# Editing a minibinder against a DUF6294 protein

The target is a DUF6294 domain-containing protein from Pseudonocardiaceae, and the sequence used may cover just one domain.

Target sequence: MDPSVIMEAANASAKRLTGWTPWEFTWGLIRKGDCTMFEGAKWTLSPDGTATFDATVTSGEDDDAWVIWHVDLLDANRAILGSLATEHPVGGDWRKFVQNMPSSAERYRFRAWATFDTGLWDDIAHLKMHSSC

Starting binder, a helical design of 84 residues: SMADFFNELDELIELMLEDPSPEVEAYVERELDRLVRTRTPRQVRKAMRYLVDRYEPELDSPRDRRLLRRFLRLLERADRRARR

Computed backbone of the complex, before any changes:
Amino acid sequence: MDPSVIMEAANASAKRLTGWTPWEFTWGLIRKGDCTMFEGAKWTLSPDGTATFDATVTSGEDDDAWVIWHVDLLDANRAILGSLATEHPVGGDWRKFVQNMPSSAERYRFRAWATFDTGLWDDIAHLKMHSSC
Amino acid sequence: SMADFFNELDELIELMLEDPSPEVEAYVERELDRLVRTRTPRQVRKAMRYLVDRYEPELDSPRDRRLLRRFLRLLERADRRARR
């Protein structure tokens, strides 16, 4: 029931801009407890194997963090093809992305940069983003 | 930061899943005591939720699921000790 676990329906309805790229996967509002990832969180994938994330996030508590612990690439049948790899691994975890939120009074821009196997490009149909806050 | 807390907990649970020896468990328990000293009970509860969300769906053996439950119990015990 956690919307951040499976957002494929919204992703599937997102317009694939052209056959050449980029392909944008956009999520609606995600709430976890007193944390919010605002509507419009987006992974943008390119056929050269690069991916970027952009979102606005908040917490109702000081000294909190949003964690995406992996993003799965799925084919049209929802079989897992692989995962996005961070450009900046934390503790050697190449699939994890983190945004610290020191103050409950501020909104934070959660941005990330990742790569994936270009051989998967023609097979990617959905993303599954796993997160917690 | 909470990000650092989550990262250190990941390292500890993954170590315990790899090597559940009594020596590793004792090390994990000492590290959990150190980590929770600077955290509120609410932050510890958030960490427990994070660990369940991340690990429970991925563990496919009864052994590993028992180890996750054991780790969460150790974390809870460390939290209770820290509240004294």

The target's site combines strand residues, including Val67, Trp69 and Ser132, with charged groups such as Asp63, Asp64, Asp93 and Lys96. The binder meets it mainly through helices 1 and 3. All structures, and the effects of each sequence change, are inferred from computational prediction rather than measured.

Edits are always to the binder, and the starting design is the current lead until another replaces it.

## Trial 1: Arg54→Phe

The likely effect of Arg54→Phe is that binding gets weaker. In helix 3, arginine lies against target Trp69 and forms a salt bridge with target Asp93. Phenylalanine offers a nonpolar surface but no charge, and the variant cannot be placed reliably. The position probably needs its positive tip.

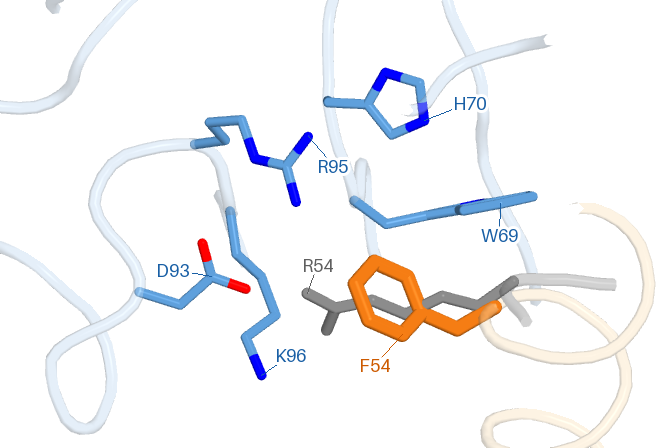
Arg54→Phe near target Trp69, Asp93 and Lys96, with the old side chain gray, the new one orange and target residues blue. Dashes in these pictures mark polar contacts in a single prediction; some don't hold up in repeat predictions, and the text doesn't count them.

## Trial 2: Asp53→Glu + Arg54→Trp

Predicted binding with Asp53→Glu + Arg54→Trp worsens. Binder Asp53 normally touches target Trp69 and hydrogen-bonds to target Ser132. This pair lengthens that acid and again replaces the neighboring charge with a ring. The pose becomes uncertain, and either edit could be responsible.

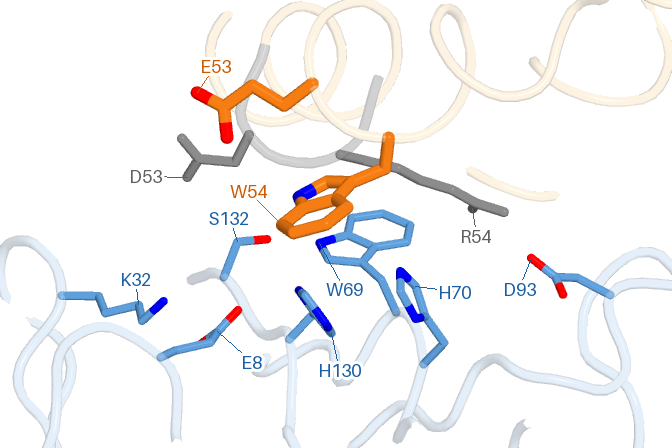
Asp53→Glu + Arg54→Trp near target Trp69, Asp93 and Ser132.

## Trial 3: Lys46→Glu

Carrying Lys46→Glu, the binder is predicted to bind less well than the current lead. This helix 3 lysine forms salt bridges with target Asp34 and Asp64. Reversing its charge presumably turns attraction into repulsion, and no dependable arrangement of the complex emerges.

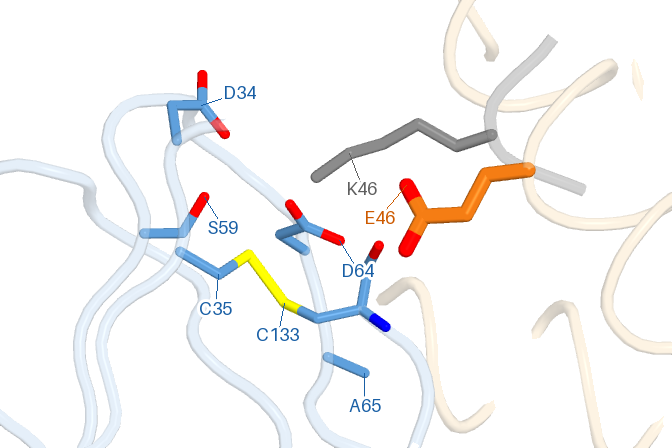
Lys46→Glu near target Asp34 and Asp64.

## Trial 4: Arg39→His

For Arg39→His, computed binding is about the same, so the edit is not kept. The loop arginine pairs with target Asp63, whereas the shorter, mostly neutral histidine finds no lasting partner. Binder Asp53 also loses touch with target Trp69. Neither contact appears essential in this design.

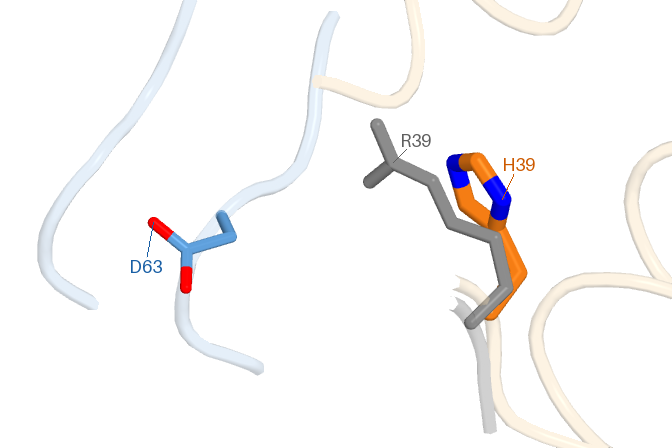
Arg39→His near target Asp63.

## Trial 5: Glu8→Asp + Arg54→Lys

The Glu8→Asp + Arg54→Lys mutant looks like a wash in the prediction and is set aside. Position 8, in helix 1, makes no regular target contact with either acid. Lys54 reproduces arginine's contacts with target Trp69 and Asp93, while binder Tyr50 gains a hydrogen bond to target Lys96. A flexible chain with a positive end seems sufficient at position 54.

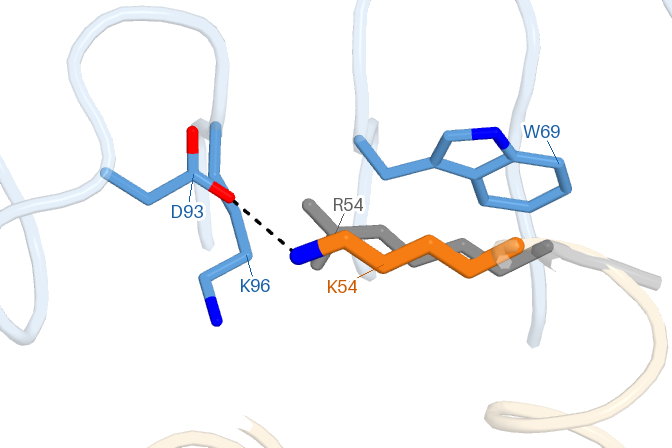
Arg54→Lys near target Trp69, Asp93 and Lys96.

## Trial 6: Tyr50→Arg

Tyr50→Arg is likely to weaken binding. The tyrosine, in helix 3, rests on target Val67, and with arginine there the binder's placement is unresolved. A broad ring probably covers this nonpolar strand surface better than a flexible, charged side chain does.

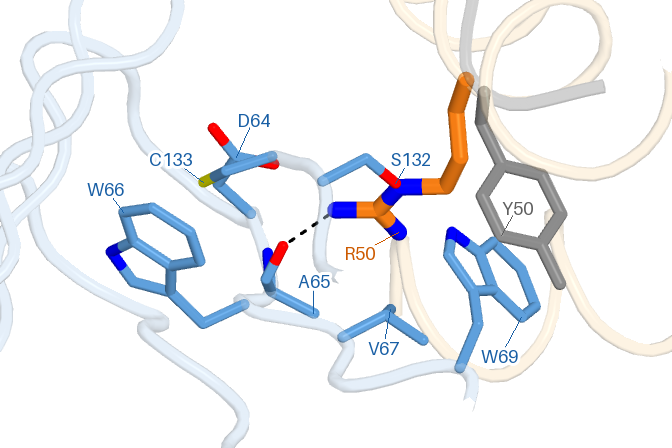
Tyr50→Arg near target Val67, Trp69 and Ser132.

## Trial 7: Glu58→Thr

Predicted binding with Glu58→Thr roughly holds, and the current lead stays. The helix 3 glutamate only grazes target His70, and the shorter threonine has no consistent contact. Binder Asp53 again leaves target Trp69. Position 58 seems to contribute little in this pose.

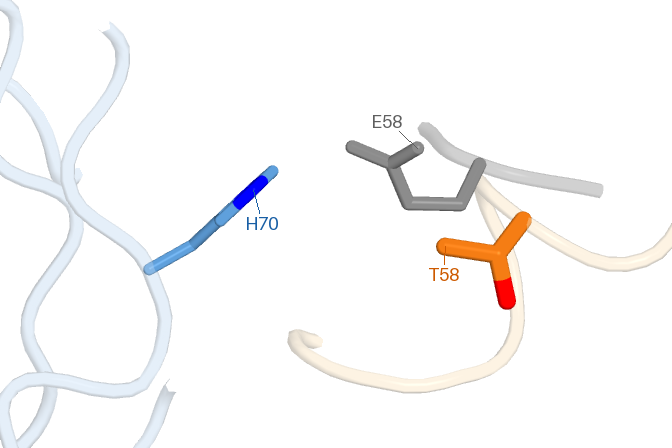
Glu58→Thr near target His70.

## Trial 8: Arg39→Lys

Carrying Arg39→Lys, the binder is about level with the current lead in modelled binding and does not replace it. Lysine keeps the positive charge but fails to maintain the salt bridge to target Asp63. As with histidine, the starting design appears able to spare that pairing.

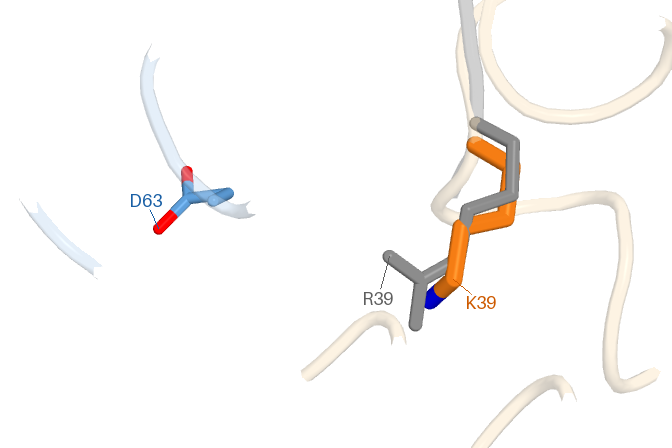
Arg39→Lys near target Asp63.

## Trial 9: Pro62→Glu

The computation for Pro62→Glu gives essentially unaltered binding, and the edit is dropped. Neither residue at this helix 4 position engages the target, so the added charge has no evident partner to attract or repel.

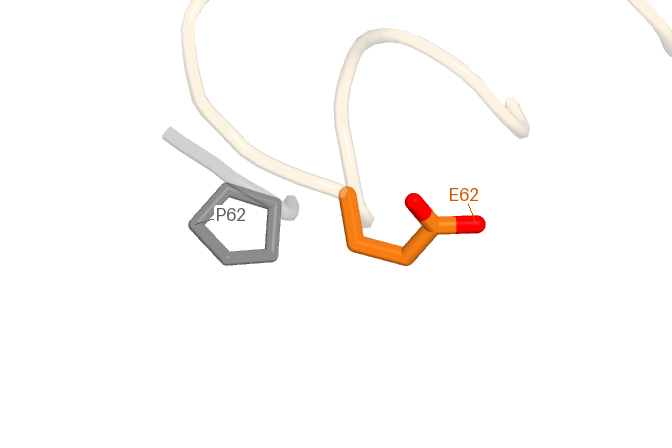
Pro62→Glu, with no target residue close enough to be drawn.

## Trial 10: Asn7→Lys

The Asn7→Lys mutant looks like a step backward in the prediction. In helix 1, asparagine contacts target Val90 and hydrogen-bonds to target Lys96. A lysine cannot accept that bond and would bring positive charges together, which may explain why the variant has no well-defined pose.

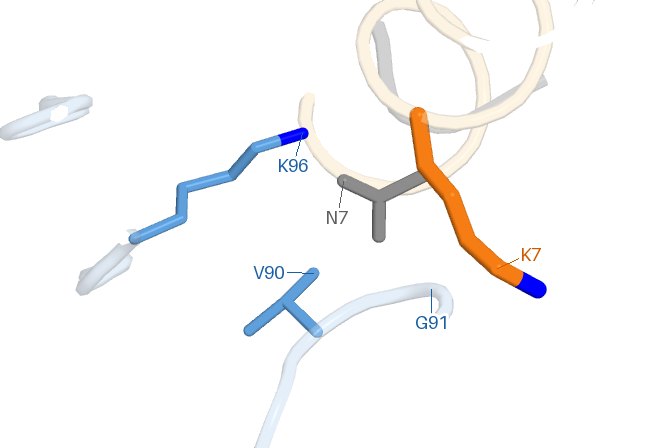
Asn7→Lys near target Val90 and Lys96.

## Trial 11: Glu11→Gln + Asp53→Ile

The expected effect of Glu11→Gln + Asp53→Ile is weaker binding. Glu11, in helix 1, merely brushes target Gly91, while isoleucine at position 53 cannot make aspartate's side-chain hydrogen bond to target Ser132. That loss is a plausible cause, but the edits are not separated and the resulting pose is unreliable.

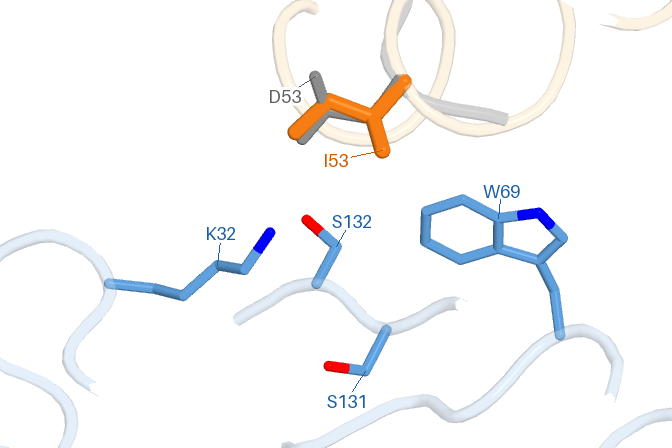
Asp53→Ile, with the variant laid onto the earlier design's pose, near target Trp69 and Ser132.

## Trial 12: Met2→Ile + Arg49→Gly

Modelled binding with Met2→Ile + Arg49→Gly stays about level, so neither edit is retained. At the start of helix 1, methionine lies against target Asp63 and Asp64, and isoleucine shifts to Asp64 and Ala65. Position 49, in helix 3, only skims the target before and after. Binder Glu58 gains a hydrogen bond to target His70, while binder Ala3 loses its backbone bond to target Asn100. These changes may offset one another.

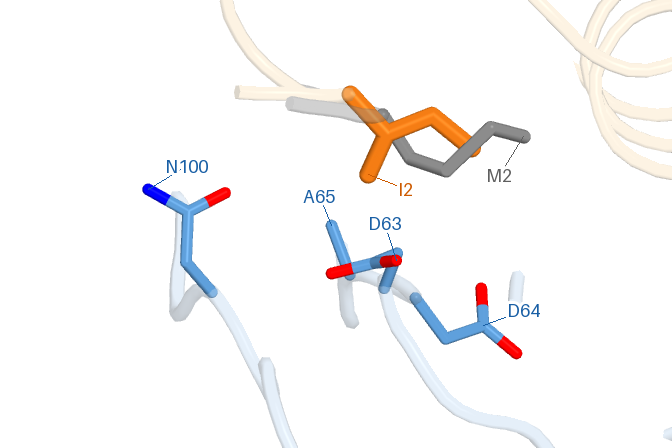
Met2→Ile near target Asp63, Asp64 and Ala65.

## Trial 13: Met2→Phe

Carrying Met2→Phe, the binder is greatly improved in predicted binding and becomes the current lead. Phe2 lies against target Asp63 and hydrogen-bonds to it through the binder backbone.

The change spreads beyond position 2. Binder Phe6 moves from target Val67 to Trp69, and binder Tyr50 gains contact with Trp69 and a hydrogen bond to the backbone of target Ala65. Binder Ala3 releases target Val98 and Asn100. The rigid ring may reseat helix 1 so that the binder's aromatic residues gather around the tryptophan.

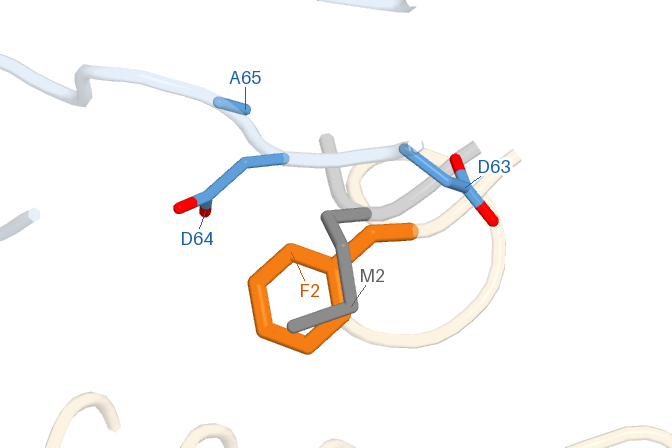
Met2→Phe near target Asp63, Asp64 and Ala65.

## Trial 14: Phe2→Lys

For Phe2→Lys, computed binding is far weaker. Lysine might seem a natural partner for target Asp63, yet replacing the ring leaves the complex without a trustworthy pose. Given the methionine, isoleucine and phenylalanine variants, nonpolar packing appears to matter more here than opposite charge.

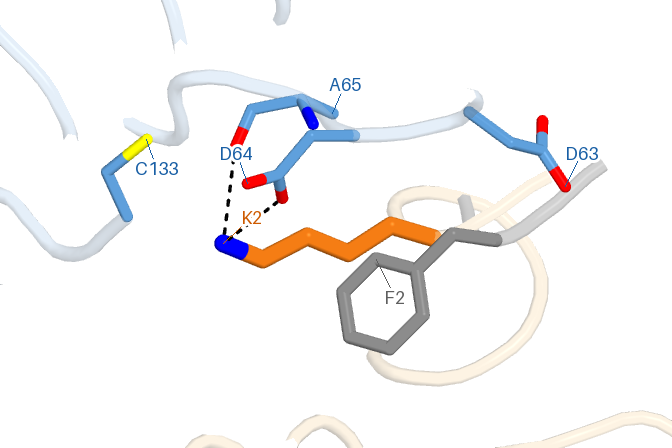
Phe2→Lys near target Asp63 and Asp64.

## Trial 15: Glu14→Arg + Arg54→Lys

The Glu14→Arg + Arg54→Lys mutant looks like an improvement in the prediction, and both edits join Phe2 in the current lead. Glu14, in helix 1, has no stable target contact, but arginine reaches the backbone of target Gly91 and forms a salt bridge with target Asp93.

Lys54 keeps its contacts with target Trp69 and Asp93 and no longer crowds the positive target Lys96, although binder Asp10 now sits near Asp93. Arg14's new bonds are an attractive explanation, but neither edit is tested alone.

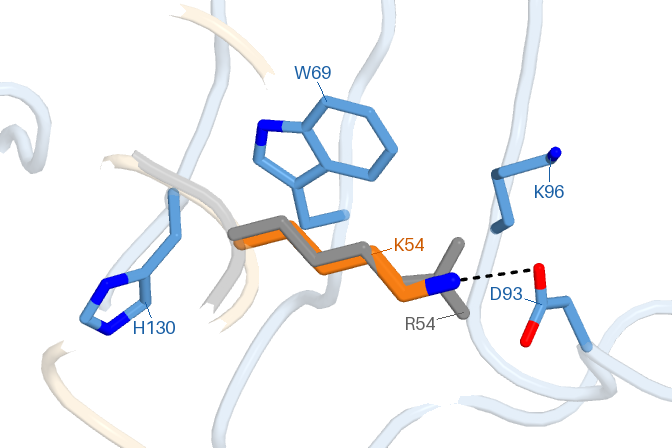
Arg54→Lys near target Trp69, Asp93 and Lys96.

## Trial 16: Ser1→His + Arg39→Lys

The likely effect of Ser1→His + Arg39→Lys is that binding gets much weaker. The terminal residue only grazes target Asp63 and Asn100 in either form. Lys39 gives up the salt bridge to Asp63, and binder Tyr50 gains a hydrogen bond to target Asp64.

These contacts do not explain so large a drop, since the starting design tolerates Arg39→Lys. Histidine may be responsible, or Arg39 may matter more in the rearranged interface.

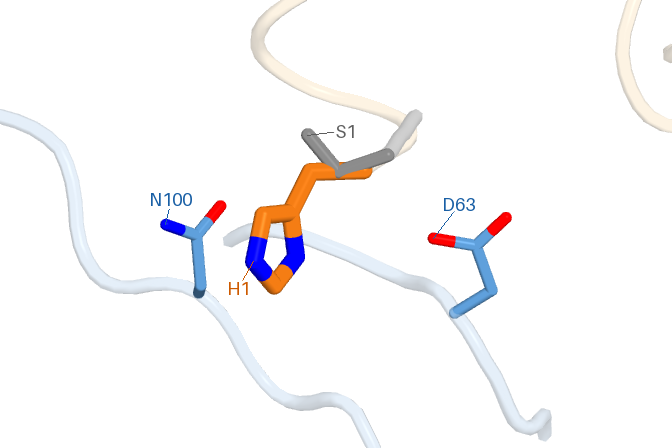
Ser1→His near target Asp63 and Asn100.

## Trial 17: Asp10→Gln

Predicted binding with Asp10→Gln declines. The edit removes a helix 1 negative charge close to target Asp93 and adds a hydrogen bond to target Lys96, both seemingly helpful. However, binder Lys54 now approaches the positive target Arg95. Asp10, which pairs with Lys96 in the starting design, may help balance this cluster of charges.

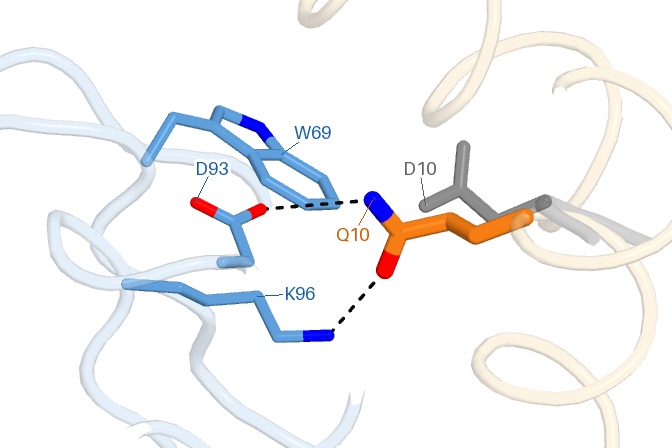
Asp10→Gln near target Trp69, Asp93 and Lys96.

## Trial 18: Asp53→Glu

Carrying Asp53→Glu alone, the binder is impaired in modelled binding relative to the current lead. Glutamate keeps the hydrogen bond to target Ser132 but no longer nestles against it, instead touching target Pro3 and making a backbone hydrogen bond with target His130. Binder Glu58 also bonds to target His70. Despite these additions, the shorter aspartate apparently fits better.

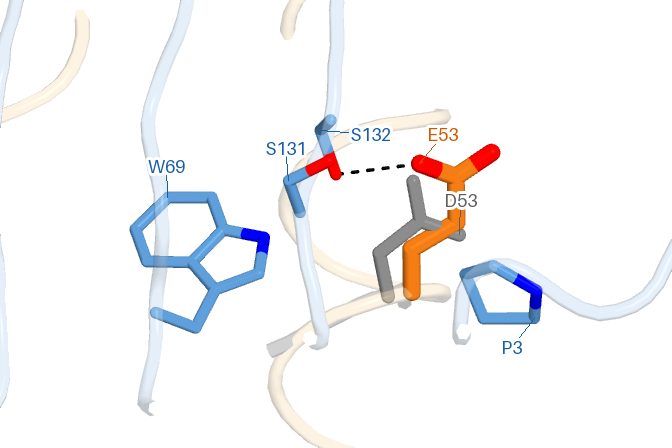
Asp53→Glu near target Pro3, Trp69 and Ser132.

## The resulting design

The best design carries Met2→Phe + Glu14→Arg + Arg54→Lys. It has a confidently modelled interface and is predicted to bind far better than the starting design.

Final sequence: SFADFFNELDELIRLMLEDPSPEVEAYVERELDRLVRTRTPRQVRKAMRYLVDKYEPELDSPRDRRLLRRFLRLLERADRRARR

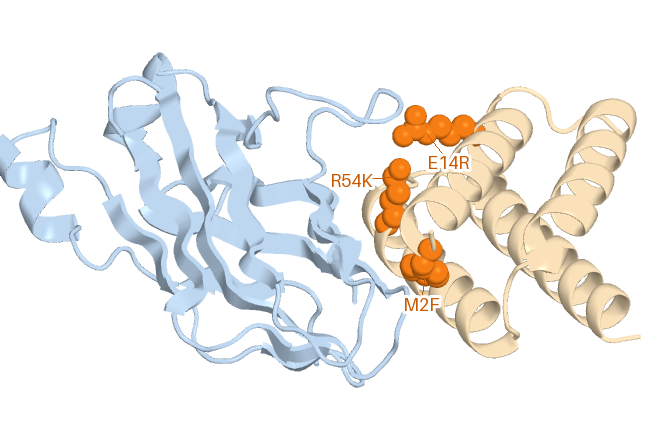
The whole final complex, with the target pale blue, the binder pale orange and side chains that differ from the start as orange spheres.

## What this target wants from a binder

The predictions favor an aromatic center. Binder Tyr50 covers target Val67 and Trp69, binder Phe6 joins it on Trp69, and phenylalanine is the best residue tried at position 2, against target Asp63.

Around that center, they favor positive side chains facing the target's acids. Binder Lys46 pairs with target Glu61 and Asp64, supported by binder Arg42 at Glu61 and Arg39 at Asp63. Binder Arg14 and Lys54 share target Asp93, with Lys54 also lying along Trp69. Short polar side chains complete the fit: binder Asn7 bonds to target Lys96, binder Asp53 bonds to target Ser132, and aspartate is preferred to glutamine at position 10.

The predictions argue against a positive charge at binder positions 2, 7 or 50, an acid at 46, an aromatic ring at 54, a larger residue at 53, and the pairing of His1 with Lys39. An added hydrogen bond or a nearby opposite charge does not by itself make an edit favorable, so each is best judged with the packing and charges around it.